Client: The target is a DUF4345 domain-containing protein: MRASTVARLQGVFNIVGGLWPLVHMRSFESVLGPKTDRWLVYTVAGLMVSIGGSQLSAASQETTARHARFVGAGAASTFAAIDVIYVMRRRISRMYLLDALMEAGWLAAWAVSARRSIR

The starting nanobody is: QVQLQESGGGSVQAGGSLKLSCAASGRSSRTFRFGWFRQAPGQDREFVATIISIFDTDYADSVKGRFTISRDNAKNTGYLQMNSLKPEDTAVYYCAADREGYYYSPTDFAYWGQGTQVTVSS

Computed backbone of the complex, before any changes:
Amino acid sequence: MRASTVARLQGVFNIVGGLWPLVHMRSFESVLGPKTDRWLVYTVAGLMVSIGGSQLSAASQETTARHARFVGAGAASTFAAIDVIYVMRRRISRMYLLDALMEAGWLAAWAVSARRSIR
Amino acid sequence: QVQLQESGGGSVQAGGSLKLSCAASGRSSRTFRFGWFRQAPGQDREFVATIISIFDTDYADSVKGRFTISRDNAKNTGYLQMNSLKPEDTAVYYCAADREGYYYSPTDFAYWGQGTQVTVSS
């Protein structure tokens, strides 16, 4: 998978995911559970949109798309780790494991992209 | 401040059904996690069921398959449908609500109702 393709697809994923609680917090909480500190949810969501926007901007060329790999892999690994740790600690809904699976998919996509770049 | 009012308790023969309701007042737009606990005379308060979201519920082993927890976010109300009731289910049932926390301990819930009696006769 080309780096530009991964950056575009993950970029859209991050933007859509971030827009969800920004546009309709009630549905977000209905699926993923109530949130004590909504302001933190809005903060993370805004950063997700920003990361996704940066990834889409970088996806126009293969060289710039390779630079999006660091932020994309960093975001994906952060979300996957938090999802697993805090589901296991019973602090957040088990529905977050769906996100953890998708984030692991982005990490795999970046890994495949990096192997092609070397070769 | 949130206040919880339970309703729907009463007496029923073994094998019967009851539906408990828990209406939360004071914050109609907030999403709350609901839990149900029960206390038989001379015993500690026991976890029954909790609902975190529309896809994430848990039950005590003693009630799995017989009880169903649900919620209506528009009415800010939690429900406990109790089917196939047994004399062992006789207790005062308490509704609890919290915004976030651990799932099974009474200390994890910030708001409690006054309780409703459920009596199951053989």

Where do they meet?

Consultant: Mainly along two stretches of the target. One runs from helical S30 and V31 into a loop carrying P34, K35 and T36. The other, Y86 to M95, is rich in arginine. Numbering is sequential along each chain, without an antibody scheme. All structures and binding effects here are computed, not measured.

Client: Take D56Y+E100L. The binder's D56, in CDR2, hydrogen-bonds to target S93 and the R94 backbone, and forms a salt bridge with R94. E100, in CDR3, hydrogen-bonds to target T36.

Consultant: Predicted binding is reduced, and no reliable pose emerges. Tyrosine cannot replace aspartate's charge pairing, a likely cost, though the mutations are not separated.

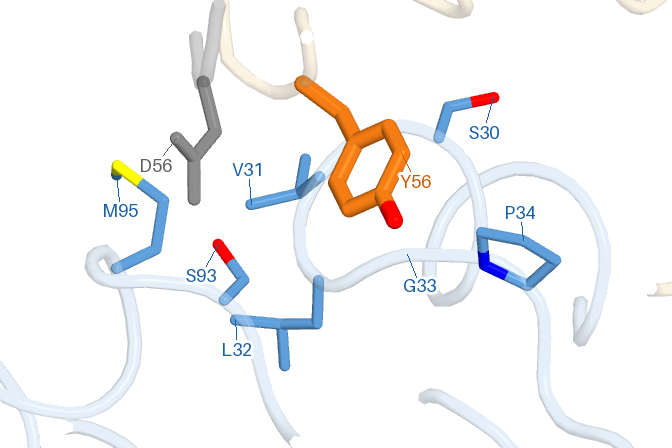
D56Y near target P34, S93 and M95, with the old side chain gray, the new orange and target residues blue. Throughout, dashed lines are the polar contacts of just the one model drawn; the discussion ignores those that don't recur across predictions.

Client: What about R33K+Y103K? R33, in CDR1, grazes target P34, while Y103, in CDR3, brushes target R90 to S93.

Consultant: This mutant has reduced predicted binding and an uncertain placement. Lysine at 103 may be repelled by the target's arginines.

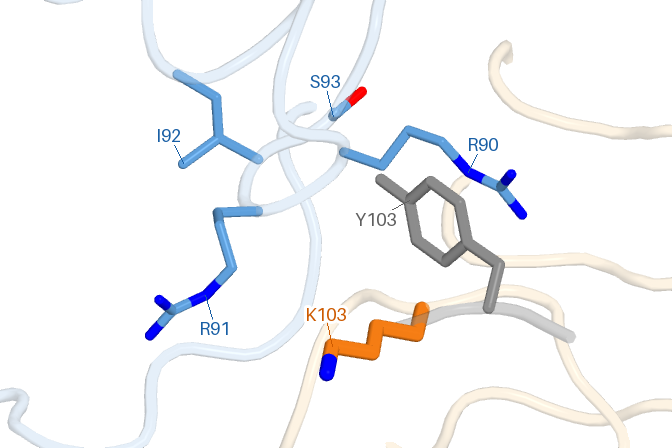
Y103K beside target R90, R91, I92 and S93.

Client: And S53L+T57E, in CDR2? S53 rests on target V31 and hydrogen-bonds to its backbone; T57 has a backbone hydrogen bond with target R94.

Consultant: Modelled binding is reduced, with no dependable contacts to inspect. Leucine may be too bulky so near the target's backbone.

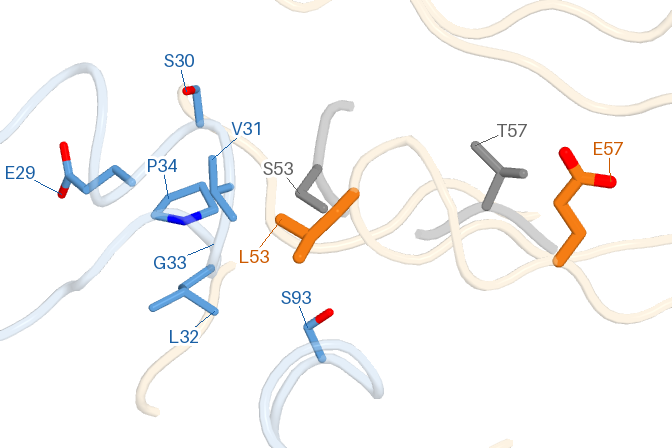
S53L and T57E with target E29 to P34 and S93.

Client: How does I54Y+R99Y fare? The binder's I54 pairs backbone to backbone with target S30; R99, in CDR3, skims target P34 and T36.

Consultant: Predicted binding is reduced and the pose unresolved. Tyrosine could keep that backbone bond, so the old contacts offer no clear explanation.

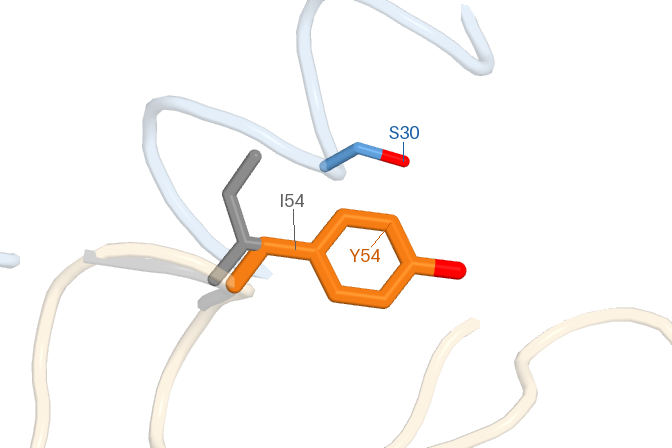
I54Y next to target S30.

Client: Consider I52F+F55D+D58S+Y102F. I52 lightly meets target G33, P34 and S93, and F55 lies against target V31 and M95. D58 forms a salt bridge with target R94, and Y102 leans on target R91.

Consultant: Expected binding is reduced, without a settled pose. Putting a charge against hydrophobic residues and removing a salt bridge are both plausible costs.

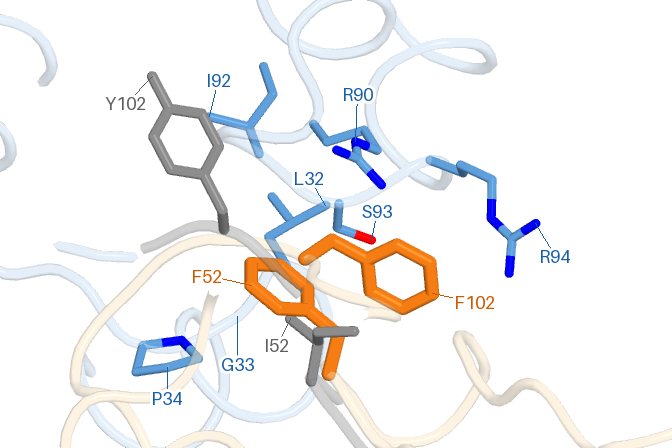
I52F and Y102F with target P34, R90, I92 and S93.

Client: What of R33V+S53I+R99M+Y103I? S53 bonds to target V31's backbone; the other three only brush the target's loops.

Consultant: Binding is predicted to be reduced, and placement is unreliable. Crowding at binder position 53 is again a possible cause.

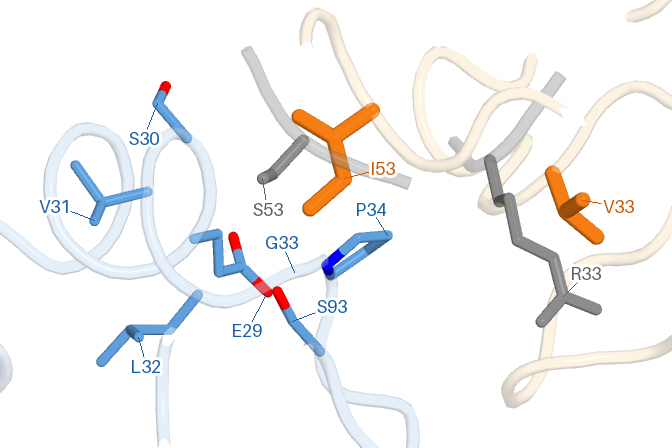
S53I and R33V near target E29 to P34 and S93.

Client: And T31F+I52F+D56T+Y104E? T31 sits on target P34, which I52 grazes. D56 holds target S93 and R94, and Y104 hydrogen-bonds to target R90.

Consultant: Predicted binding is reduced, so the starting design remains the incumbent. There is no trustworthy pose, but losing D56's charge could contribute.

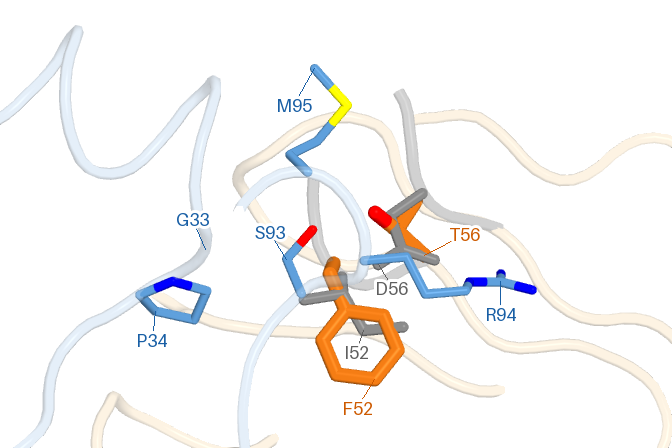
D56T and I52F, overlaid on the earlier pose, with target P34, S93 and R94.

Client: How about F32I+S53A+E100G+Y102D? F32, in CDR1, grazes target P34. S53 and E100 hydrogen-bond to target V31 and T36 respectively, and Y102 leans on target R91.

Consultant: Predicted binding is greatly improved, and this mutant becomes the incumbent. All four new residues touch the target only lightly, but the pose shifts. Binder framework residue R71 now rests on target P34, and Y103 on target R89. F55 leaves target V31, and N73 loses its hydrogen bond to target S30. Smaller side chains may let the nanobody settle differently, though no single mutation can take the credit.

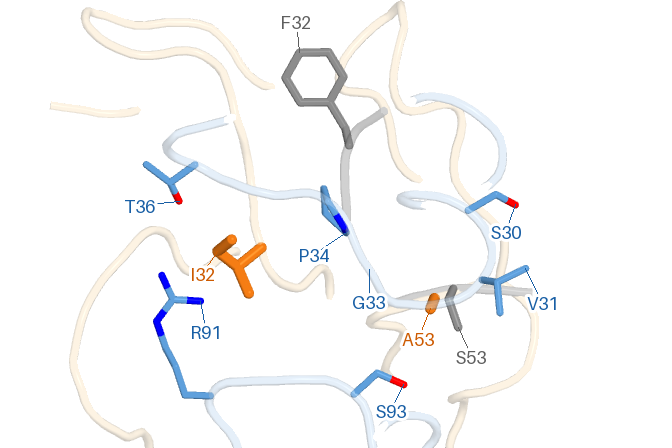
S53A and F32I with target V31, P34, T36 and S93.

Client: What does R30Y+R99L do? The binder's R30 forms a salt bridge with target E29 and bonds to target K35's backbone, but lies near the like-charged target R38. R99 has no lasting contact.

Consultant: It leaves predicted binding reduced. Y30 lies against target K35 and T36, L99 stays unengaged, and binder P106 loses contact with target R90. The new packing may not repay the lost polar bonds.

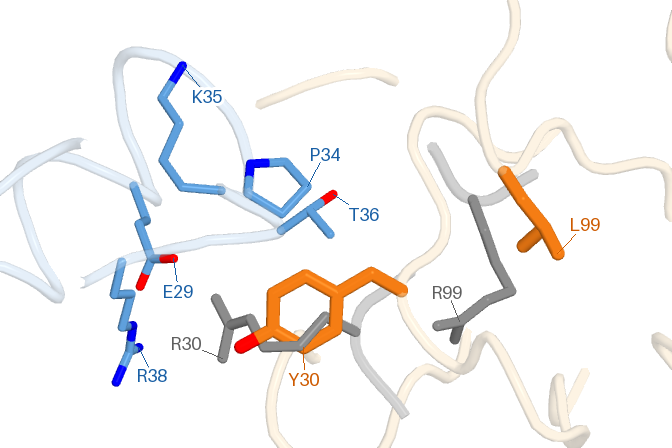
R30Y and R99L with target E29, K35, T36 and R38.

Client: And A53P+D102S+Y103E+Y104H? A53 skims target S30 to G33 and S93, and D102 brushes target R91. Y103 and Y104 rest on target R89 and R91 respectively.

Consultant: Modelled binding is sharply reduced, with no credible pose. Both tyrosines lose their chance to lie along arginines, and proline may distort CDR2.

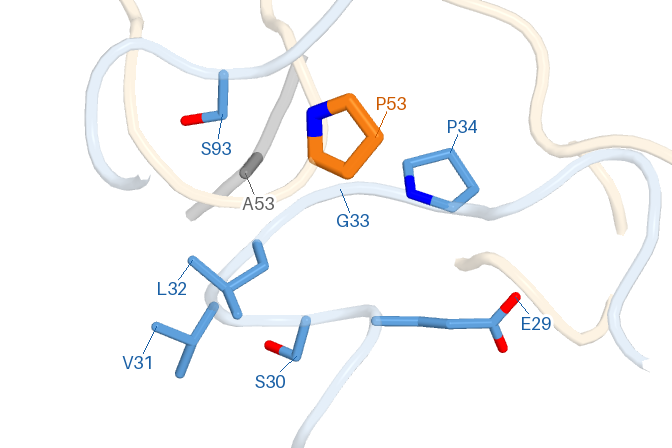
A53P, overlaid on the earlier pose, near target E29 to P34 and S93.

Client: What about I52V+T57I? I52 presses on target S93, and T57 just reaches target R94.

Consultant: Predicted binding is reduced. V52 and I57 keep those same contacts, which leaves the decline unexplained.

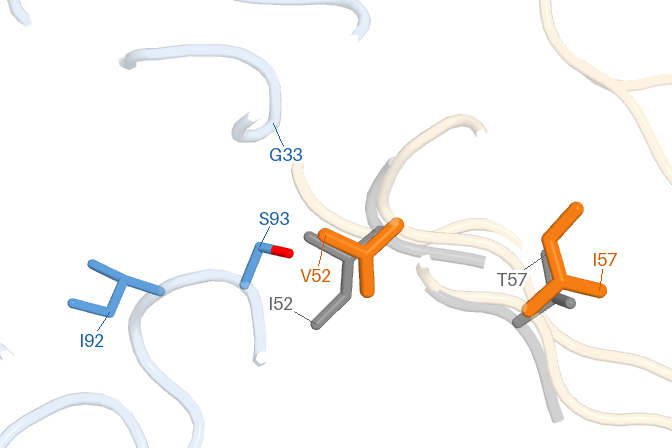
I52V and T57I with target G33, I92 and S93.

Client: And T31I+I32F, in CDR1? Both old residues graze target P34, and I32 also skims target T36.

Consultant: Here predicted binding is greatly improved, and both mutations carry forward. I31 still only grazes target P34, but the restored F32 reaches target I92. Binder I54 gains packing against target V31, while D56 loses its packing against target S93. The aromatic ring plausibly finds a hydrophobic partner in the shifted pose, although I31 may contribute.

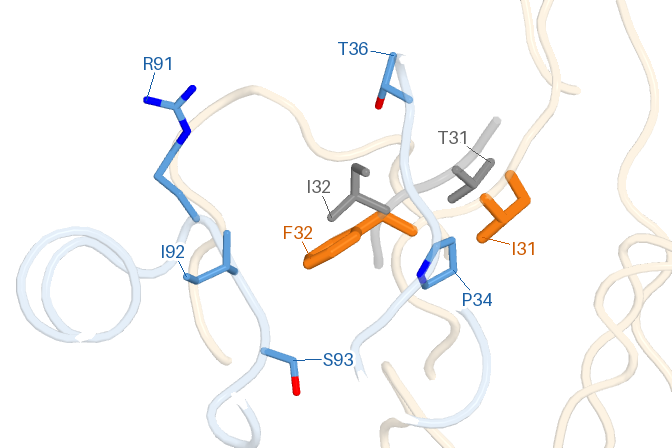
I32F and T31I near target P34, T36 and I92.

Client: How does R30L+R99L fare? R30 now only brushes target K35 and T36, and R99 remains unengaged.

Consultant: Predicted binding is improved, giving a new incumbent. L30 nestles against target P34, K35 and T36, while L99 finds no steady partner. Leucine probably suits the proline ring and the nonpolar parts of its neighbours. Unlike R30Y, this mutation sacrifices no salt bridge, so the two mutants do not cleanly compare leucine with tyrosine.

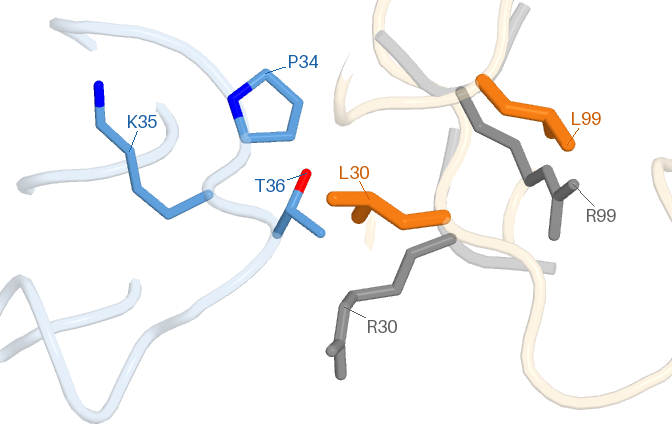
R30L and R99L with target P34, K35 and T36.

Client: Consider I54L+D56L. I54 bonds to target S30's backbone and rests on target V31. D56 hydrogen-bonds to target S93 and R94, and pairs with the latter's charge.

Consultant: Expected binding is greatly reduced, and the pose becomes uncertain. Leucine cannot make aspartate's polar bonds, which probably matters, since every mutant replacing D56 fares worse.

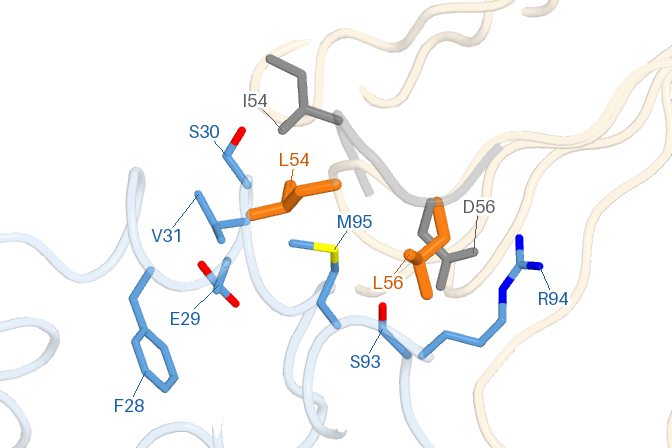
D56L and I54L, overlaid on the earlier pose, with target S30, V31, S93 and R94.

Client: And A53H+Y103E? A53 lightly meets target S30 to G33 and S93, while Y103 lies against target Y86, R89 and R91.

Consultant: Predicted binding is steeply reduced, with no reliable placement. Histidine may crowd the target's backbone, and glutamate, despite complementing arginine's charge, lacks tyrosine's broad packing surface.

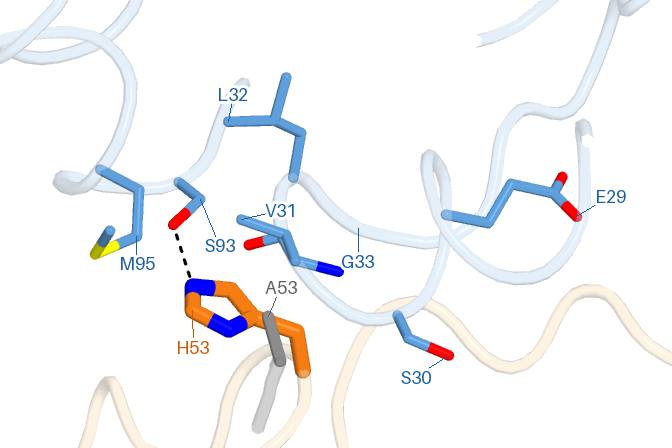
A53H near target E29 to G33, S93 and M95.

Client: Which design comes out best overall?

Consultant: The one carrying R30L+T31I+S53A+R99L+E100G+Y102D. Its interface is confidently modelled, and its predicted binding is greatly improved over the start: QVQLQESGGGSVQAGGSLKLSCAASGRSSLIFRFGWFRQAPGQDREFVATIIAIFDTDYADSVKGRFTISRDNAKNTGYLQMNSLKPEDTAVYYCAADLGGDYYSPTDFAYWGQGTQVTVSS

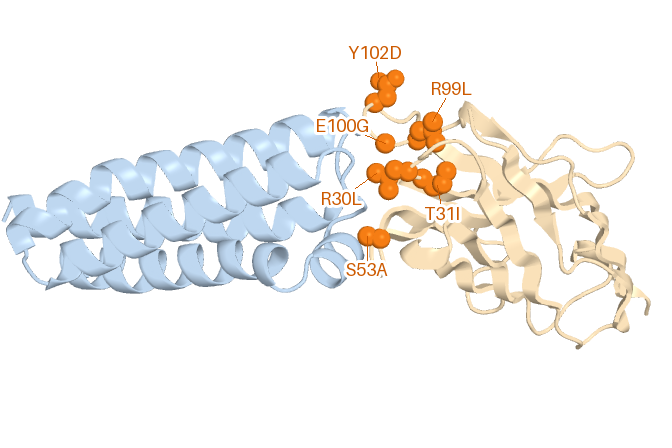
The final complex, with the target pale blue, the binder pale orange and side chains that differ from the start as orange spheres.

Client: So what does this target want from a binder?

Consultant: The predictions favor aspartates at binder positions 56 and 58, paired with target R94. Around them, they favor hydrophobic packing: L30 on target P34 to T36, F32 on target P34 and I92, I52 on target S93, I54 on target V31, and F55 on target M95. In CDR3, they favor rings, with Y103, Y104 and P106 covering target R89 to R91. Backbone hydrogen bonds join binder I54, G101 and Y104 to target S30, T36 and R90 respectively.

They also favor a small residue at 53, and disfavor bulk or proline there, replacing D56, or putting a charge at 103. Because every mutant combines mutations, these preferences for individual positions remain inferences.